Biochemist: The target is the bacterial endolytic peptidoglycan transglycosylase RlpA.

Target sequence: MILRLSTLMLFFVISCASWQKGNYIESGNASWYGKQFHGRQTANGDKYNMFSMTAAHKTLPFNSQVKVVRRDNGNYVIVRINDRGPFIRGRVIDLSYEAAKALGIVDIGEAAVELYLINN

Starting minibinder: MTKEEKKELKELLKDPKNRKIYKDFKKAFKEAVKEMGPYTDDNPPPYLGKVAEKYKEPPNIELLELAFAYLKEEQ

Backbone model:
């Protein structure tokens, strides 16, 4: 039974095909919104909800879905862009509190990330 | 904000198009500070999003970053 070889090739093919990388956007530092901004209006007209998976980006279209991959461990979150900023050189995205918590960066404040634009 | 960053901003503001962008951004910055208090180091304020959307083209982003750093120091 030659199940081993065809199974391994199928796993590699399926893994590559099923793993959605998205289109690479940029690398830089991610940080997160302070809790004091909860309820304030964002650039797209939403209210900042610290418990929603949202973020600010300088230029991406509103409602873009972005995969934020933490470079030191490969963990990621997916966020919807609903705001503009940050305006700090080297920082590429500011996460909601909930997204920052899911990425594990609340206590450390900031982490190096890669951003990928995800197809709907 | 370093002395070099202040110099970069002054050079950019020699261009009238950049002066208009800066003026619009400064107005939004002052309105946000009036409503919410001073900006801190940690967070972009929500009220700057509209003017940032207006001027989101890549050459303008650097100007907005320098402007934010300068205005934050001056607040």
């Amino acid at each position: 039974m030659i199940l081993r070889l065809s199974t391994l090739m199928l796993f590699f093919v399926i893994s590559c095909a099923s793993w959605q990388k998205g289109n690479y956007i940029e690398s830089g530092n991610a940080s997160w919104y302070g809790k004091q901004f909860h309820g304030r209006q964002t650039a797209n007209g939403d209210k900042y909800n610290m418990f929603s998976m949202t973020a600010a980006h300088k230029t991406l279209p509103f409602n873009s879905q972005v995969k934020v991959v933490r470079r030191d461990n490969g963990n990621y979150v997916i966020v919807r862009i609903n705001d503009r900023g940050p305006f700090i050189r080297g920082r590429v995205i500011d996460l909601s509190y909930e997204a920052a918590k899911a990425l594990g960066i609340v206590d450390i404040g900031e982490a190096a990330v890669e951003l990928y634009l995800i197809n709907n | 904000m370093t002395k070099e960053e202040k110099k970069e901003l002054k050079e950019l503001l020699k261009d009238p198009k950049n002066r208009k962008i800066y003026k619009d951004f400064k107005k939004a910055f002052k309105e946000a500070v009036k409503e919410m208090g001073p900006y801190t180091d940690d967070n972009p304020p929500p009220y700057l999003g509209k003017v940032a959307e207006k001027y989101k083209e890549p050459p303008n982003i650097e100007l907005l970053e320098l402007a934010f750093a300068y205005l934050k120091e001056e607040q």

Structural biologist: All structures and binding changes here are computed predictions, not experimental observations.

Biochemist: Does L48F+L66D damage binding to the target?

Structural biologist: It doesn't; predicted binding improves, making this the best design so far. In binder helix 4, L66 rests against target R89, and the aspartate turns that contact into a salt bridge. In helix 3, L48 packs against target F87, whereas F48 finds no steady partner. The binder shifts, bringing its P46 onto target Y33 and its Y47 and A52 onto target A43. Charge pairing plausibly helps, but neither mutation can be credited alone.

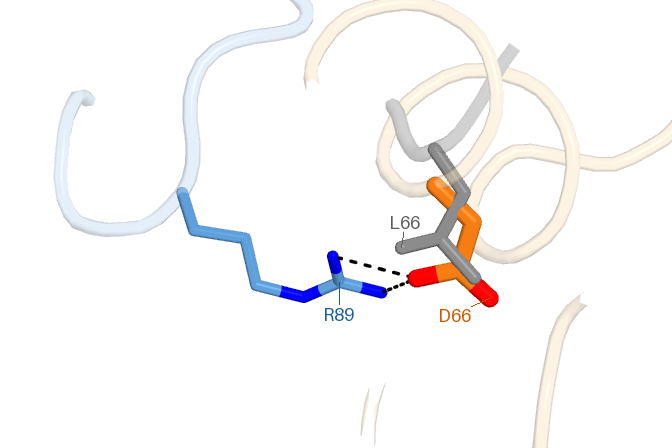
L66D beside target R89, with the old side chain gray, the new one orange and target residues blue. In every panel, a dashed line is a polar contact in that particular model; only those that persist from model to model count as bonds in the text.

Biochemist: With both carried forward, does the binder attach better after Y47F?

Structural biologist: No, it is predicted to attach less well. Y47, in helix 3, lies against target A43, R84 and F87. Without the hydroxyl, the ring sits among target Y33, F37, Y48 and D83, and binder E57 loses its salt bridge to target R84. The polar tip may help position the ring.

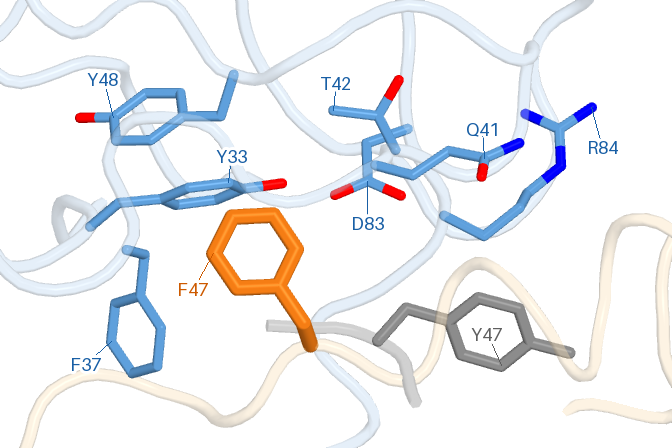
Y47F with target residues including Y33, F37, Y48, D83 and R84.

Biochemist: What's the effect of Y39K+P45Y on binding?

Structural biologist: Negative, and strongly so in the prediction. Both are binder loop residues: Y39 touches target I88, and P45 touches target F37. The mutant cannot be placed reliably, so its contacts are unknown. Losing either the aromatic packing or the proline's rigidity could be responsible.

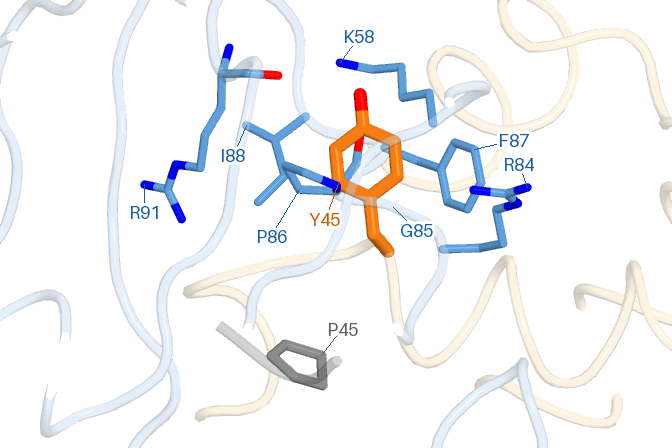
P45Y laid onto the earlier design's pose, near target R84, G85, P86, F87 and I88.

Biochemist: Assess whether E5Y+E35Y damages binding.

Structural biologist: It does; modelled binding suffers badly, and no dependable pose emerges. E5 in helix 1 forms a salt bridge with target R89, as E35 in helix 2 does with target R40. Neutral tyrosines cannot keep those pairings, which may explain the drop, though their separate effects are unknown.

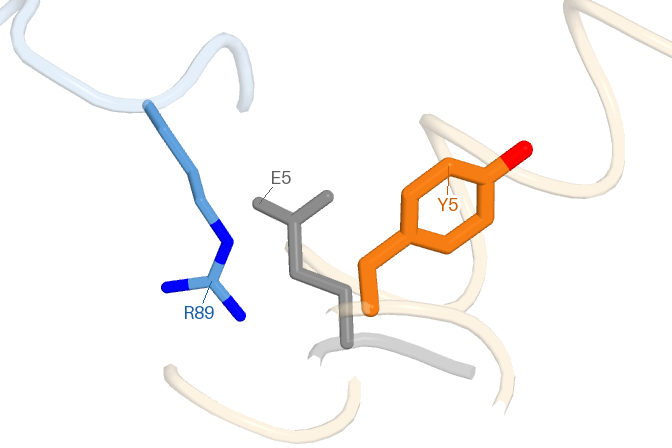
E5Y with target R89.

Biochemist: Does the binder attach better after M36Y?

Structural biologist: No, it is expected to attach less well. M36, in helix 2, packs against target F37 and R40. Tyrosine keeps both, reaches target Q36 and hydrogen-bonds to R40. Elsewhere, however, binder Y47 leaves target A43, binder P58 leaves target F87, and the bridge from binder E57 to target R84 breaks. Those losses may outweigh the local gain.

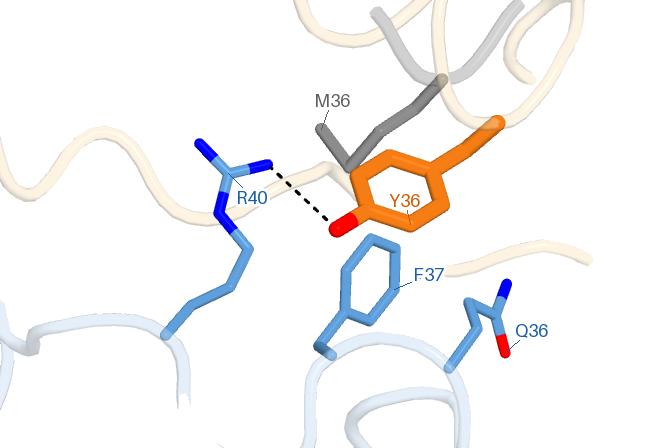
M36Y with target Q36, F37 and R40.

Biochemist: What does E35V+N43T do to binding?

Structural biologist: The predicted effect is negative. In helix 2, valine trades the salt bridge with target R40 for packing against target Q36. Loop residue N43 only grazes target G34, Q36 and F37, and threonine merely brushes target R91. The pose moves, and binder P45 and P46 lose target F37 and Y33, respectively. Either the missing charge or the lost packing could matter.

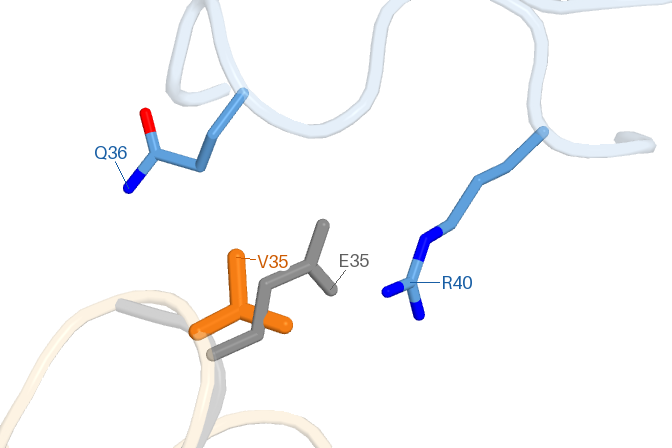
E35V with target Q36 and R40, the old binder laid onto the new pose.

Biochemist: Does Y47I damage binding?

Structural biologist: It does; computed binding falls sharply, with no convincing placement of the binder. Isoleucine is shorter than tyrosine and branches near the backbone, so it may be unable to reach from helix 3 across target A43, R84 and F87 as the ring does.

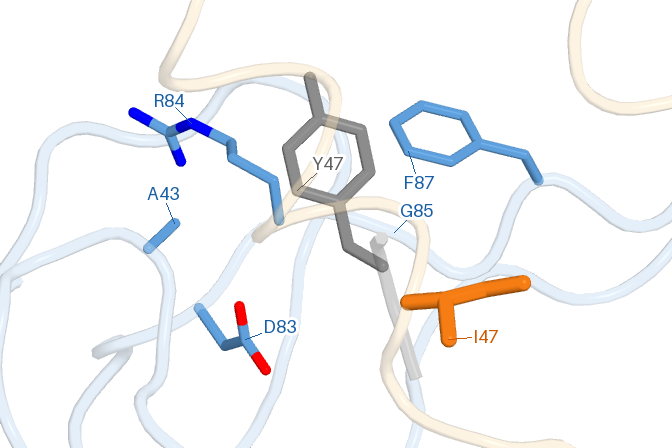
Y47I with target A43, D83, R84, G85 and F87.

Biochemist: Can you say whether N43D+P58K makes the binder attach better?

Structural biologist: It attaches less well in the model. Of these loop positions, D43 settles against target F37, which the asparagine only skims. But binder P58 packs against target R84 and F87, and its replacement has no lasting contact. The pose shifts, and binder E8 loses its bridge to target R89. Lysine may suit this positively charged surface poorly, though its effect is not isolated.

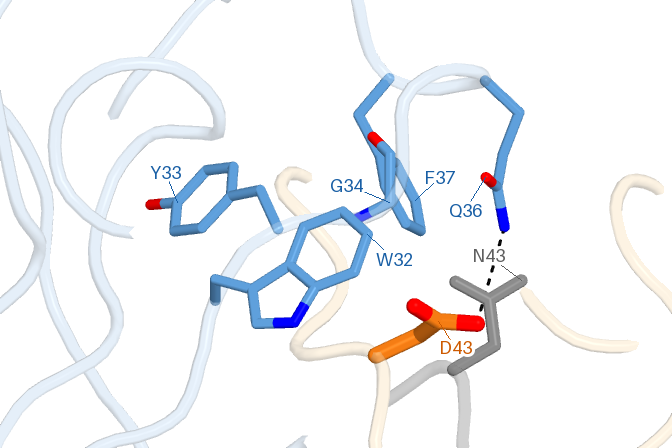
N43D with target W32, Y33, G34, Q36 and F37.

Biochemist: What's the effect of P44Y?

Structural biologist: Neutral, as predicted, so it is not carried forward. The loop proline hardly reaches target F37, I88 and R91. Tyrosine packs against target P86 and I88 and hydrogen-bonds to the backbone of target F87. Yet the binder shifts, its M36 leaving target R40 and its Y47 and A52 leaving target A43. Gains and losses appear to cancel.

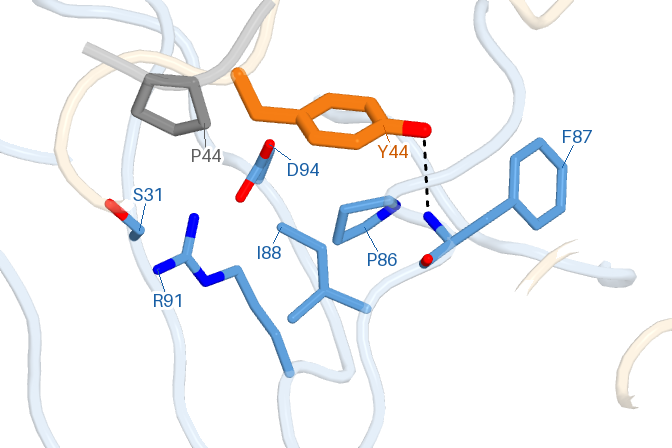
P44Y with target residues including P86, F87, I88 and R91.

Biochemist: Assess whether E8L harms binding.

Structural biologist: It does; predicted binding suffers. E8, in helix 1, forms a salt bridge with target R89, while leucine makes no stable contact. Binder E57 also loses its bridge to target R84. The position seems to contribute through charge, which a hydrocarbon side chain cannot supply.

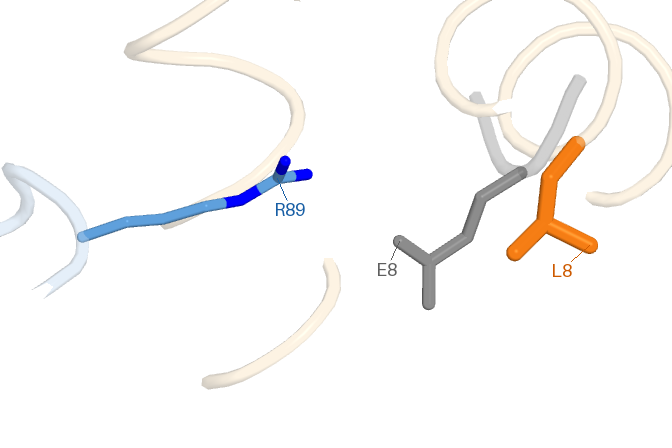
E8L with target R89.

Biochemist: After N43S+Y47P, does the binder attach better than before?

Structural biologist: No, it is predicted to attach far less well, without a trustworthy pose. Loop residue N43 has little contact to lose, but proline removes the ring lying against target A43, R84 and F87 and may distort helix 3. I suspect the proline, although the serine could contribute.

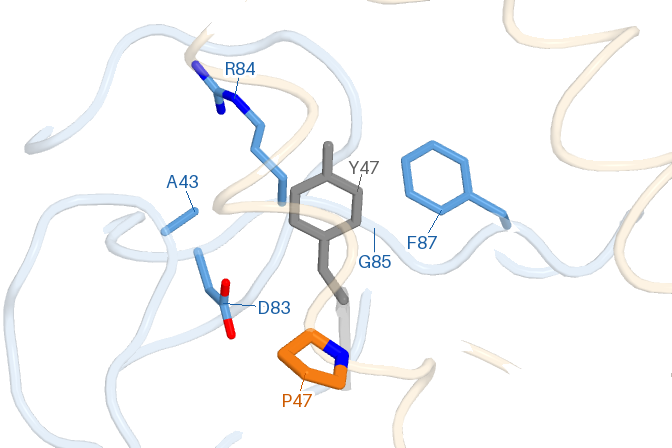
Y47P laid onto the earlier design's pose, with target A43, D83, R84, G85 and F87.

Biochemist: How would you sum up the effect of E62L+E65A?

Structural biologist: Strongly negative in the model, which finds no reliable arrangement. Both lie in helix 4. E62 is only marginally in touch with target R89, but E65 forms a salt bridge with it and packs against target F87. Removing both acids probably leaves that arginine less well complemented.

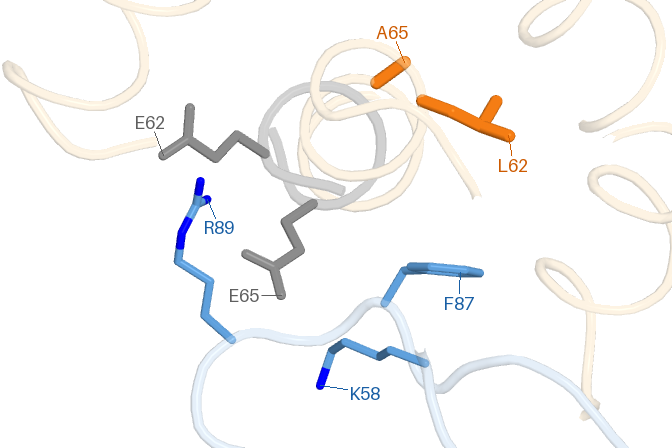
E62L+E65A laid onto the earlier design's pose, with target K58, F87 and R89.

Biochemist: Does Y47R damage binding?

Structural biologist: It does; computed binding weakens. This helix 3 position abandons target A43, R84 and F87 for packing against target Y33 and F37 and a salt bridge with target D83. The binder moves, and its P45 and P46 lose their contacts with those aromatic residues. The new bridge apparently does not repay the rearrangement.

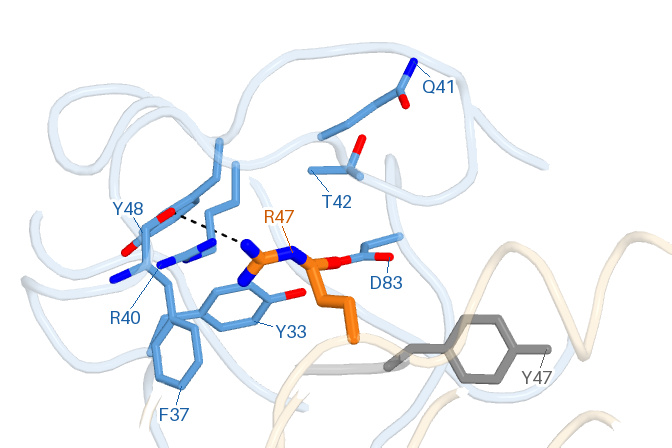
Y47R with target residues including Y33, F37 and D83.

Biochemist: Does the binder attach better after M36Y+F68L?

Structural biologist: Yes, it is predicted to attach better, and both mutations join L48F+L66D in the best design so far. In helix 2, Y36 packs against target Q36 and F37, where methionine meets F37 and R40. In helix 4, the smaller L68 keeps target I88 and adds F87. Binder D41 also reaches target I88, and binder K50 hydrogen-bonds to target Q41. Since M36Y alone does worse, F68L makes the difference here, though whether it would help without Y36 is unknown.

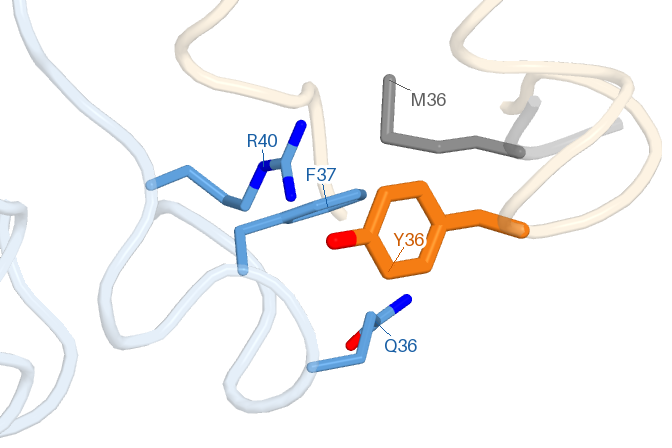
M36Y with target Q36, F37 and R40.

Biochemist: On that design, what's the effect of D66G?

Structural biologist: Negative, by a large predicted margin, and the pose becomes uncertain. Glycine removes the salt bridge to target R89, and its flexibility may also loosen helix 4. Either could account for the loss, and D66 stays.

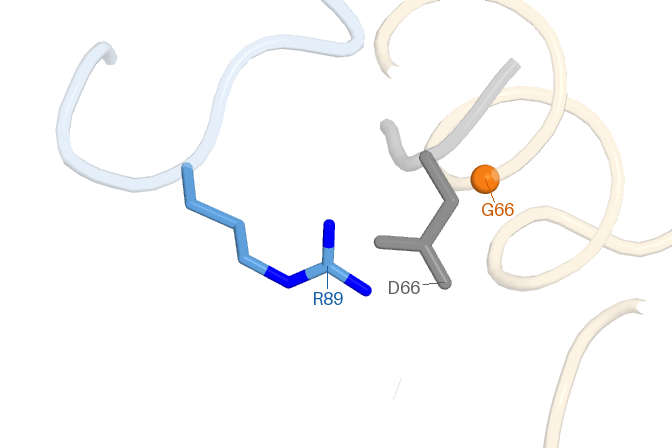
D66G with target R89.

Biochemist: Assess whether P44Y damages binding now that Y36 and L68 are present.

Structural biologist: It doesn't; predicted binding improves greatly, and the mutation is kept. Where the loop proline makes only glancing contacts, tyrosine again packs against target P86 and I88 and hydrogen-bonds to the F87 backbone. This time the pose holds. Binder E53 gains packing against target R84, binder I61 meets target T59, and binder E65 bridges to target K58, although binder L68 loses target F87. The surrounding mutations may let the tyrosine fit without displacing the rest of the interface.

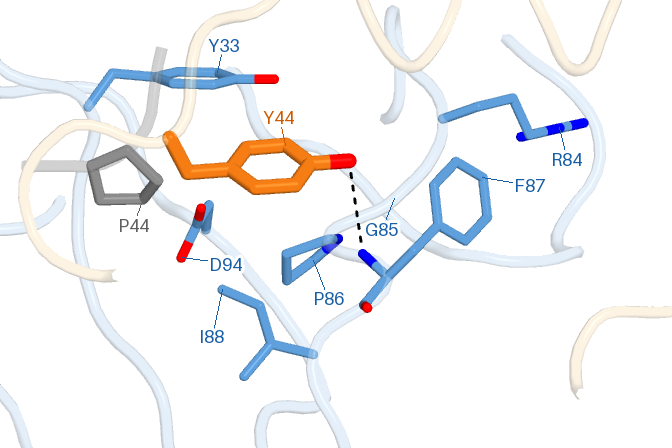
P44Y with target residues including P86, F87 and I88.

Biochemist: Which design is best overall?

Structural biologist: The one carrying M36Y+P44Y+L48F+L66D+F68L. It is predicted to bind far better than the starting design, with a confidently modelled interface.

Final sequence: MTKEEKKELKELLKDPKNRKIYKDFKKAFKEAVKEYGPYTDDNYPPYFGKVAEKYKEPPNIELLEDALAYLKEEQ

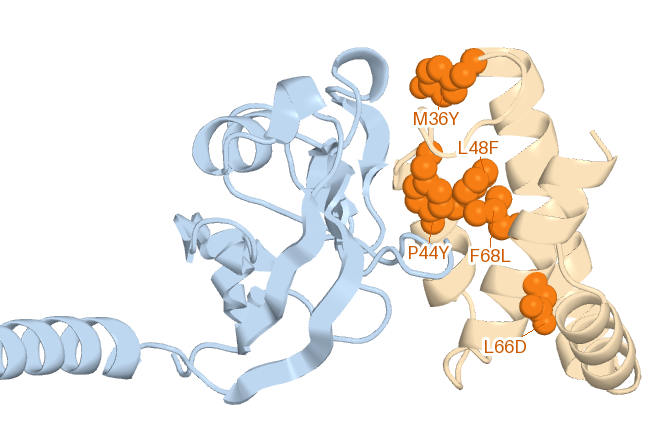
The whole final complex, with the target pale blue, the binder pale orange and side chains that differ from the start as orange spheres.

Biochemist: What does this target want from a binder?

Structural biologist: The predictions favor acids facing its basic residues. Binder E5, E8, E65 and D66 surround target R89, with E65 also reaching target K58. Binder E35 pairs with target R40, and binder E53 with target R84.

They also favor close packing on the target's nonpolar patches. Along the target loop from P86 to I88, binder Y44 supplies a ring and a hydrogen bond to the backbone, while binder A52 and L64 lie against F87. Around target Y33 and F37, the packing comes from binder Y36, P45 and P46. Tyrosine does better at binder position 47 than every replacement tried, and leucine does better than phenylalanine at binder position 68 when Y36 is present.

The predictions argue against removing the acids around target R89, replacing binder Y47, or accepting a new local contact at the expense of packing elsewhere. They also favor judging mutations in combination: Y36 appears in an improved design only alongside L68, and Y44 pays off only once both are in place.